# Reading antibody mutations against 2-oxoglutarate carboxylase

The target is the bacterial 2-oxoglutarate carboxylase large subunit, possibly a single domain of it: MSEIIVAPMPGKVIKILVNVGDQVKEDDEIMILEAMKMENSIFCTATGPIQEIRIKEGDSVNTDQALFVLG

The starting antibody Fv, with each chain numbered sequentially: VH: EVQLVQSGAEVKKPGASVKVSCKASGYTFTDYAMHWVRQAPGQGLEWIGGIIPLYGVTYYRRKFQGRVTMTADTSTSTVYMELSSLRSEDTAVYYCARWGEGDGEIIEAFEYWGQGTLVTVSS VL: DVQVTQSPSSLSASVGDRVTITCRSSQSLLSEKGYNYLSWYLHKPGKAPQLLIYDASNRLSGVPDRFSGSGSGTDFTLTISSLQPEDFATYYCLQSRFTRGTFGQGTKVEIK

Predicted complex (target, then binder):
Amino acid sequence: MSEIIVAPMPGKVIKILVNVGDQVKEDDEIMILEAMKMENSIFCTATGPIQEIRIKEGDSVNTDQALFVLG
Amino acid sequence: EVQLVQSGAEVKKPGASVKVSCKASGYTFTDYAMHWVRQAPGQGLEWIGGIIPLYGVTYYRRKFQGRVTMTADTSTSTVYMELSSLRSEDTAVYYCARWGEGDGEIIEAFEYWGQGTLVTVSS
Amino acid sequence: DVQVTQSPSSLSASVGDRVTITCRSSQSLLSEKGYNYLSWYLHKPGKAPQLLIYDASNRLSGVPDRFSGSGSGTDFTLTISSLQPEDFATYYCLQSRFTRGTFGQGTKVEIK
Repeated sequence: MSEIIVAPMPGKVIKILVNVGDQVKEDDEIMILEAMKMENSIFCTATGPIQEIRIKEGDSVNTDQALFVLG
Repeated sequence: EVQLVQSGAEVKKPGASVKVSCKASGYTFTDYAMHWVRQAPGQGLEWIGGIIPLYGVTYYRRKFQGRVTMTADTSTSTVYMELSSLRSEDTAVYYCARWGEGDGEIIEAFEYWGQGTLVTVSS
Repeated sequence: DVQVTQSPSSLSASVGDRVTITCRSSQSLLSEKGYNYLSWYLHKPGKAPQLLIYDASNRLSGVPDRFSGSGSGTDFTLTISSLQPEDFATYYCLQSRFTRGTFGQGTKVEIK
């Protein structure tokens, strides 16, 4: 089953902390998002391997925009 | 002038819940995160969690996940912290504190604090 | 979770002494933008904590210049150059880089 990790709020992608193929667990920090002029950790909401990364550093994202696909 | 005014002291029995309020004034409420910090008698400061009122995004210290709920009411500029399944070790003074950027200067710290709310949990 | 260790847990000092308190984080607190998510607080019984230093070394407006902060990354120091009677209190560092904050255990500065 694939799981999709979405942006919880609008912001700018500062740093992606994982790579495709990495095994991640719930509550792992996977990305840093700049929102409201501060860095916000984005925590993984599912466990599994990273199948796809749909954004890149420097992108602007909106609430609920897909960021990562887990397999 | 930034002010954070908290609800009054509470006395609770083990197993009950408590809901503490923090009413903000003197700034744009939705521009800043609000956090909660407690101090039990004889203990240090302990971070509990925070809320980003604009988006309703919450972050909790793992030991409190499942027992704490933070909410915000933007129409009254008030945040709430509810702690359930109270135990005697939850006896503490609970503070709200504003997180985030100050005007003209980046301050990623707790510059403004509420006056504190004593919650006593006893049989 | 990020561990934050403060040293010493307590100390006794006299008015006029130089006091040094250290804070060590298990992970770097230096952000991608060059901000150190390390702040220092003063706390007295019956009062709310007071912010002293943010971004490791920036003194909040209105804080006396005898308070200074230094360090970056994992190792940080709060220095009080000449201790005053009102400085007897408990001091805390806070790491806040990873959204979930961690206070150090505190350093109680007592009159000798």

Every structure and every effect on binding described here comes from computation, not experiment.

## 1. Heavy D31V

Q: What happens when valine replaces heavy D31 in CDR-H1?

A: Predicted affinity falls sharply, so the start remains the working design. The aspartate only grazes target M36, and the mutant cannot be placed reliably on the target. So faint a contact does not explain so large a loss.

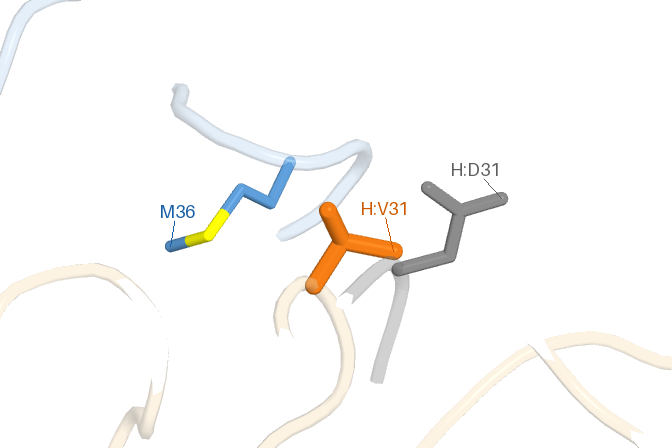
Heavy D31V near target M36, with the old side chain gray, the new one orange and the target blue. Here and below, any dashes link polar atoms that lie close in one sampled model; the description keeps to bonds found in a majority of the models.

## 2. Heavy E108D and light K33I

Q: How does heavy E108D in CDR-H3 fare together with light K33I in CDR-L1?

A: The pair scores below the working design and is dropped. Heavy E108 brushes target K37 and M38, while light K33 forms a salt bridge with target E34 and a backbone hydrogen bond to target E39. Isoleucine cannot keep that bridge, a plausible cost, but the mutant's pose is uncertain and neither mutation is tested alone.

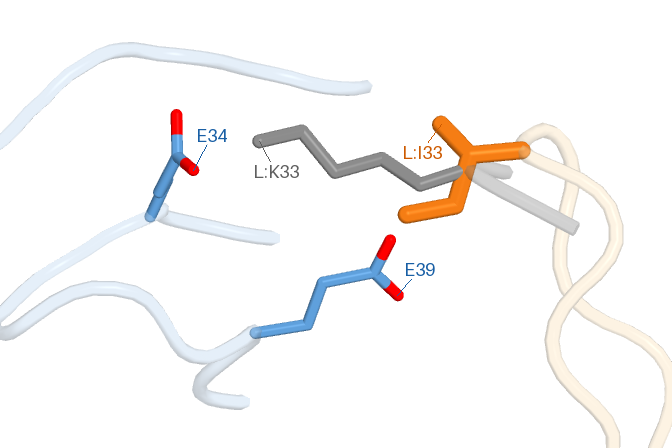
Light K33I, overlaid on the earlier pose, with target E34 and E39.

## 3. Light R100L

Q: Can leucine stand in for light R100 in CDR-L3?

A: This mutant scores far below the working design. The arginine pairs with target D27 and rests against target F43, whereas no dependable pose emerges with leucine. Leucine offers nonpolar surface but no charge, which suggests that the salt bridge matters.

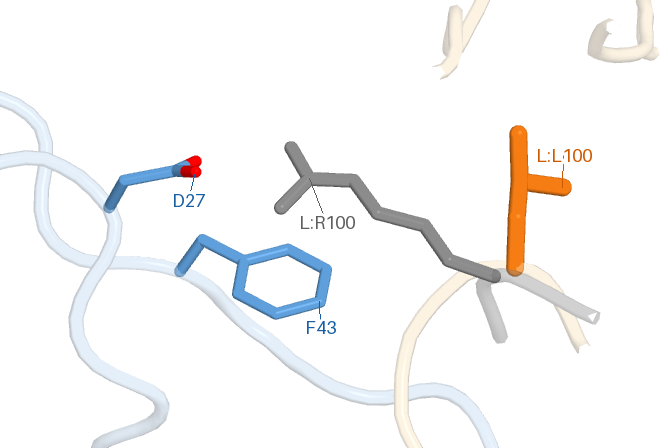
Light R100L, overlaid on the earlier pose, with target D27 and F43.

## 4. Heavy Y55E

Q: What does glutamate do in place of heavy Y55 in CDR-H2?

A: Predicted affinity falls steeply, and tyrosine stays. Its ring covers target M9, P10 and M36, a nonpolar patch. The mutant's placement is unresolved, but a carboxylate would probably pay to shed water there with no partner in return.

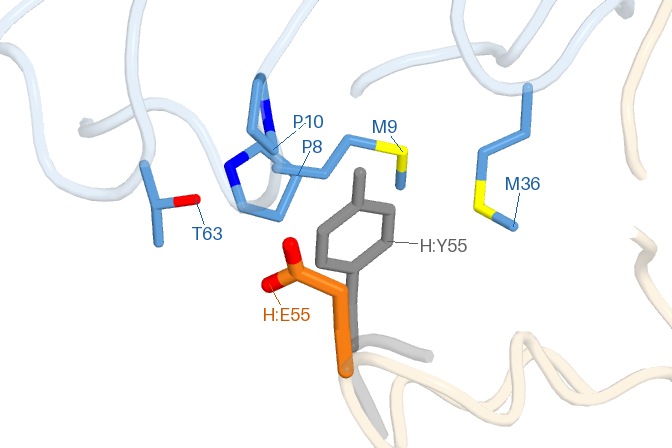
Heavy Y55E with target P8, M9, P10, M36 and T63.

## 5. Heavy W99P

Q: What if heavy W99 in CDR-H3 becomes proline?

A: Predicted affinity rises, and this mutant becomes the working design. Tryptophan only skims target M38, and proline makes no steady contact. Elsewhere, heavy I106 settles against target M38, while heavy E101 leaves target K37 and light F98 draws back from target E29. The benefit may be indirect, with proline reshaping or stiffening the loop.

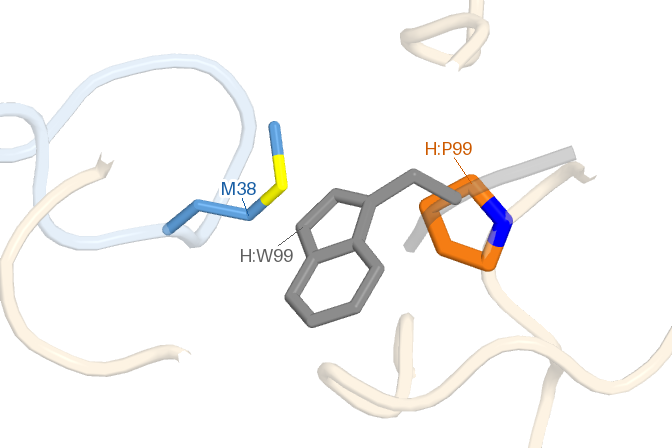
Heavy W99P near target M38.

## 6. Heavy Y55F

Q: Does removing a hydroxyl, through heavy Y55F, make a difference?

A: Predicted affinity is essentially unchanged, so tyrosine is retained. Phenylalanine covers the same target residues, M9, P10 and M36. The ring, rather than the hydroxyl, appears to do the work.

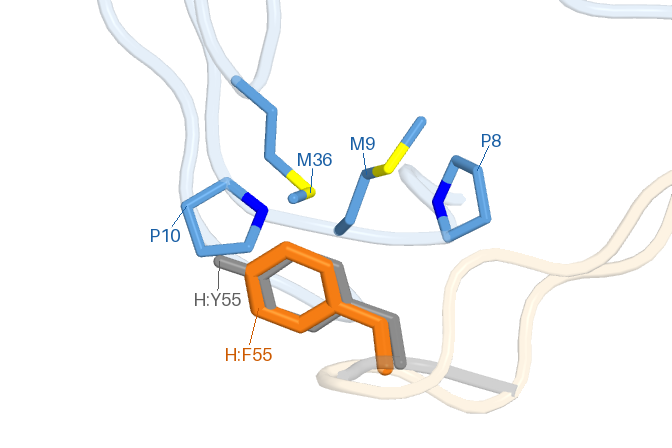
Heavy Y55F with target P8, M9, P10 and M36.

## 7. Light T99Q

Q: How does the longer glutamine compare with light T99 in CDR-L3?

A: It scores below the working design and is set aside. Threonine hydrogen-bonds to both the backbone and side chain of target S41 and touches target F43. Glutamine bonds to target N40 instead, while light F98 regains target E29. The new contacts apparently do not repay the lost ones.

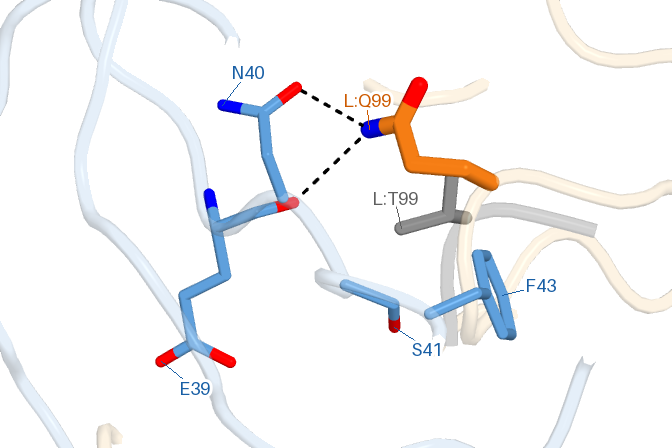
Light T99Q with target E39, N40, S41 and F43.

## 8. Heavy A33P and light F98V

Q: What comes of combining heavy A33P in CDR-H1 with light F98V in CDR-L3?

A: The mutant scores above the working design, and both mutations carry forward. Heavy P33 presses against target M38, which alanine hardly reaches. Light V98 fits against target F43, where phenylalanine only brushes target E29, S41 and F43. Both changes seem to improve nonpolar fit, but their contributions cannot be separated.

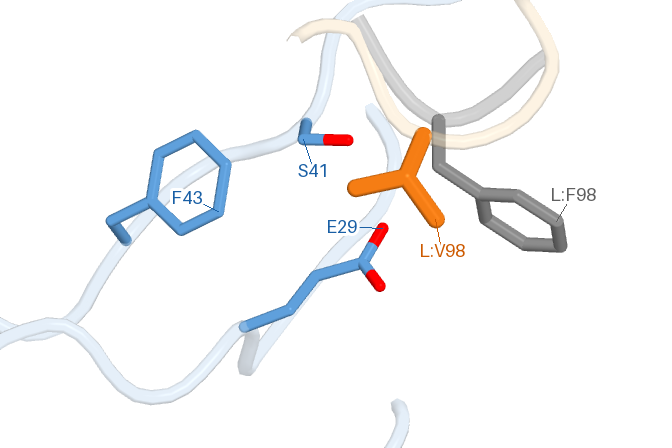
Light F98V with target E29, S41 and F43.

## 9. Heavy I52P and heavy Y55A

Q: What follows when CDR-H2 takes both heavy I52P and heavy Y55A?

A: Predicted affinity falls a long way, and neither is kept. Both original residues contact target M9 and M36, and the tyrosine also reaches target P10. The mutant has no trustworthy pose. Alanine removes the ring and proline may distort the loop, so either or both could be responsible.

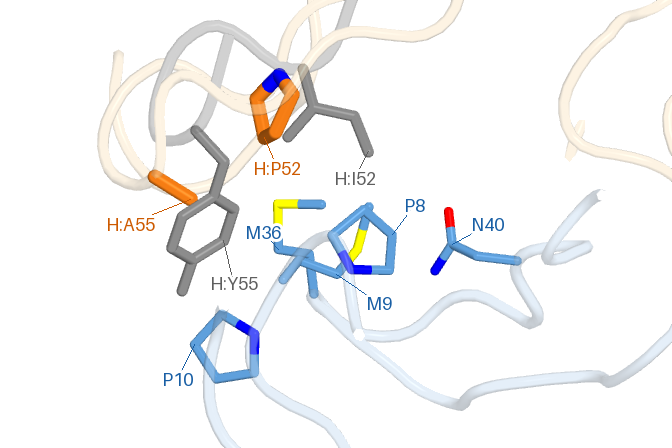
Heavy I52P and Y55A with target P8, M9, P10, M36 and N40.

## 10. Heavy Y55R

Q: How does a positive charge fare, with heavy Y55R?

A: The mutant scores far below the working design. Tyrosine's contacts with target M9, P10 and M36 give way to an uncertain binding mode. With both charges disfavored and phenylalanine tolerated, this patch seems to prefer a neutral aromatic side chain.

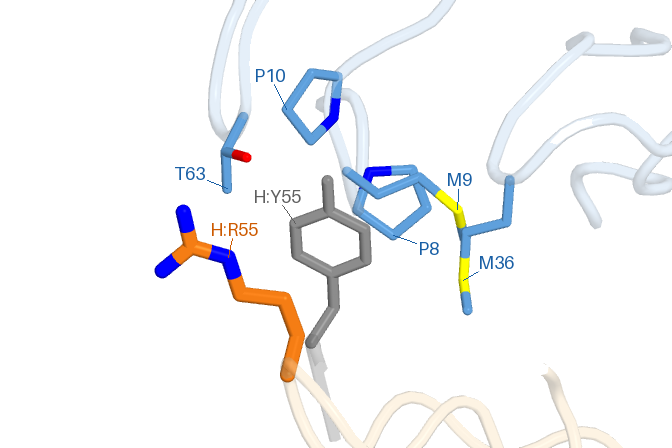
Heavy Y55R with target P8, M9, P10, M36 and T63.

## 11. Light R97N

Q: What changes when light R97 in CDR-L3 becomes asparagine?

A: Predicted affinity holds about level, and arginine stays. It lightly touches target I32, E39 and S41, while asparagine grazes only E39. Light E32 gains contact with target I32, light K33 gains a backbone hydrogen bond to target E39, and light V98 shifts from target F43 to M38. Heavy Y59 and R62 lose hydrogen bonds to the target backbone, so gains and losses may cancel.

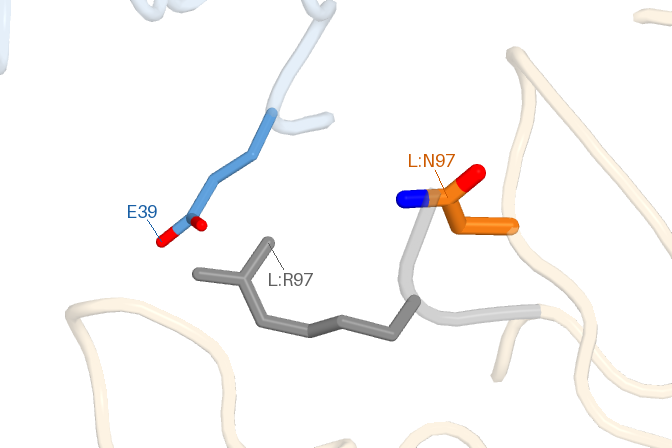
Light R97N near target E39, with the earlier binder overlaid on the new pose.

## 12. Heavy I52H

Q: Does histidine suit the place of heavy I52 in CDR-H2?

A: Predicted affinity falls, so isoleucine remains. It spans target M9 and M36, whereas histidine keeps only M36. Heavy Y59 also loses its hydrogen bond to target S41, and light E32 its contact with target K15. A flat, polar ring probably fits the two methionines less well.

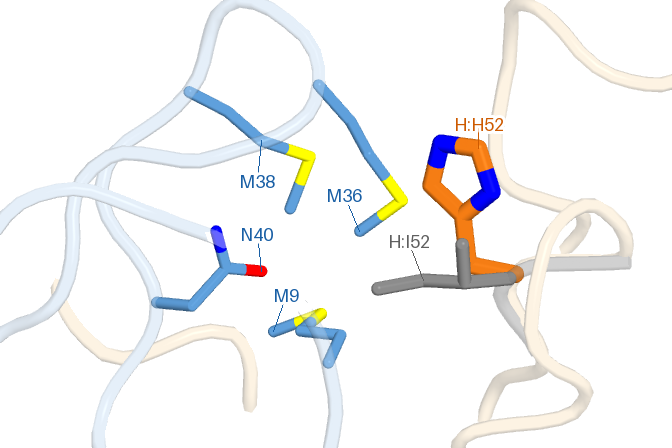
Heavy I52H with target M9, M36, M38 and N40.

## 13. Light R100Y

Q: What does an aromatic ring do in CDR-L3, through light R100Y?

A: This mutant scores far below the working design. Arginine engages target D27 and F43, but the tyrosine version cannot be positioned with confidence. Like leucine, tyrosine could in principle meet the target's ring yet cannot form the salt bridge, again pointing to charge.

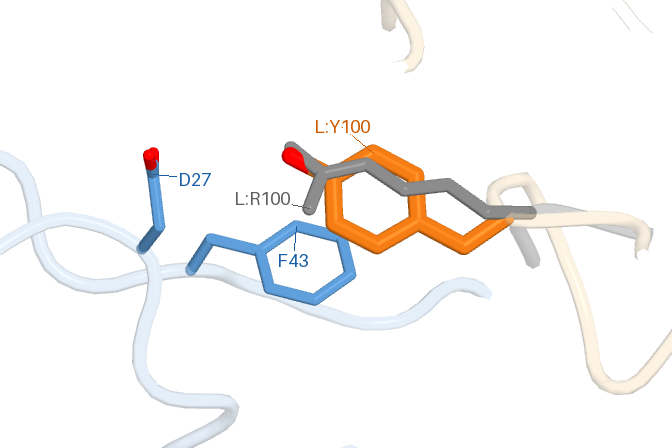
Light R100Y with target D27 and F43.

## 14. Light Y37R

Q: What happens when arginine replaces light Y37 in CDR-L1?

A: Predicted affinity rises, and the mutation joins the working design. Tyrosine scarcely reaches target E39, while arginine forms a salt bridge with it, the likely source of the gain. Nearby, light S31 gains a hydrogen bond to target E39, light K33 one to the backbone of target K37, and light E32 meets target I32. Heavy R62 loses its bond to the backbone of target D27.

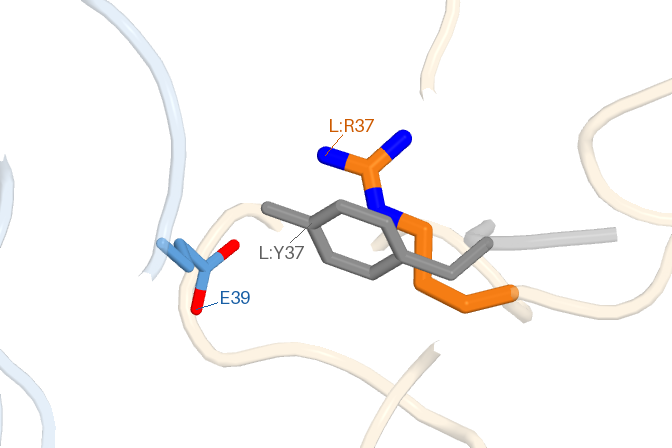
Light Y37R near target E39.

## 15. Light T99F

Q: Can phenylalanine take over from light T99 in CDR-L3?

A: It scores below the working design and is not kept. Threonine hydrogen-bonds to target S41 through both backbone and side chain. Phenylalanine finds no lasting contact, and heavy Y59 also loses its bond to target S41. Taken with glutamine, this suggests the site favors a small hydroxyl-bearing residue.

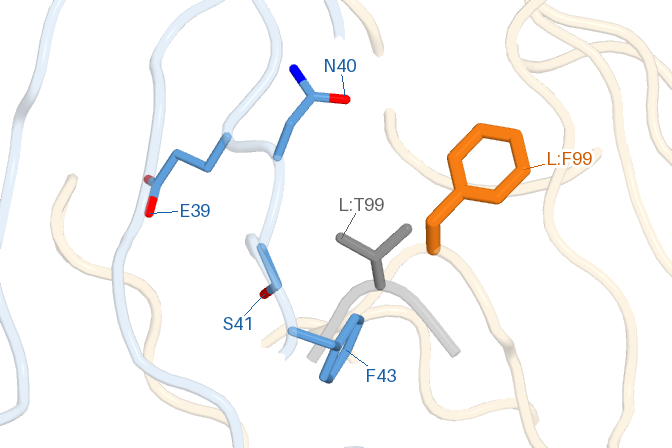
Light T99F with target E39, N40, S41 and F43.

## 16. Heavy I106V and light E32L

Q: How do heavy I106V in CDR-H3 and light E32L in CDR-L1 fare together?

A: Predicted affinity falls, leaving the working design unchanged. The shorter heavy V106 keeps target M38 but loses K37. Light L32 retains glutamate's contacts with target I14, K15 and I32 and its backbone bond to target E39. It also leans on that target glutamate, which loses a hydrogen bond from light S31 and packing from light K33. Either mutation could account for the decline.

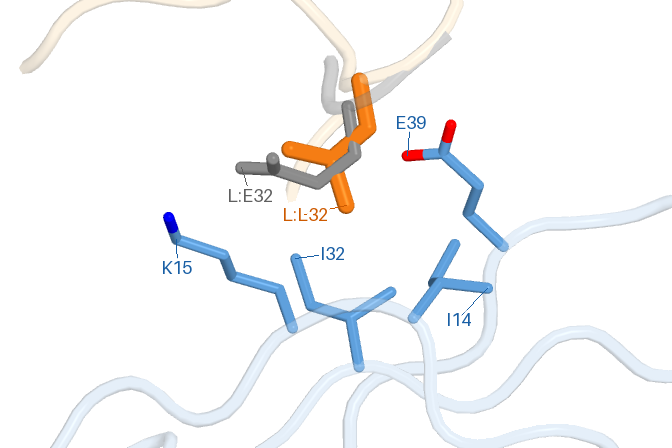
Light E32L with target I14, K15, I32 and E39.

## The final design

The best design scores far above the start and has a confidently predicted interface. It carries heavy A33P and W99P with light Y37R and F98V.

Its sequence: VH: EVQLVQSGAEVKKPGASVKVSCKASGYTFTDYPMHWVRQAPGQGLEWIGGIIPLYGVTYYRRKFQGRVTMTADTSTSTVYMELSSLRSEDTAVYYCARPGEGDGEIIEAFEYWGQGTLVTVSS VL: DVQVTQSPSSLSASVGDRVTITCRSSQSLLSEKGYNRLSWYLHKPGKAPQLLIYDASNRLSGVPDRFSGSGSGTDFTLTISSLQPEDFATYYCLQSRVTRGTFGQGTKVEIK

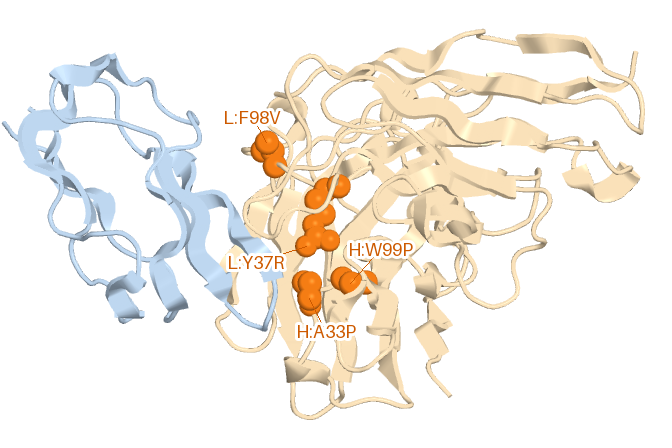
The final complex, with the target pale blue, the binder pale orange and side chains that differ from the start as orange spheres.

## What this target wants

The predictions favor nonpolar cover for the target's methionines. Target M9, P10 and M36 suit a neutral aromatic at heavy 55, with isoleucine beside it at heavy 52. Target M38 ends up surrounded by heavy P33, P99, I106 and E108, although heavy P99 may help mainly through loop shape.

They also favor positive side chains opposite the target's acids: light R100 and heavy R62 at target D27, light R37 at target E39, and light K33 at target E34. Single mutants support light R100 and R37 most directly. Light R97 pairs with target E29 in the final model, though replacing it earlier makes little difference. Target S41 is best served by the small, hydrogen-bonding light T99, with light V98 and heavy Y59 against neighboring target F43.

The predictions argue against charge at heavy 55, histidine at heavy 52, larger residues at light 99 and uncharged replacements for light R100.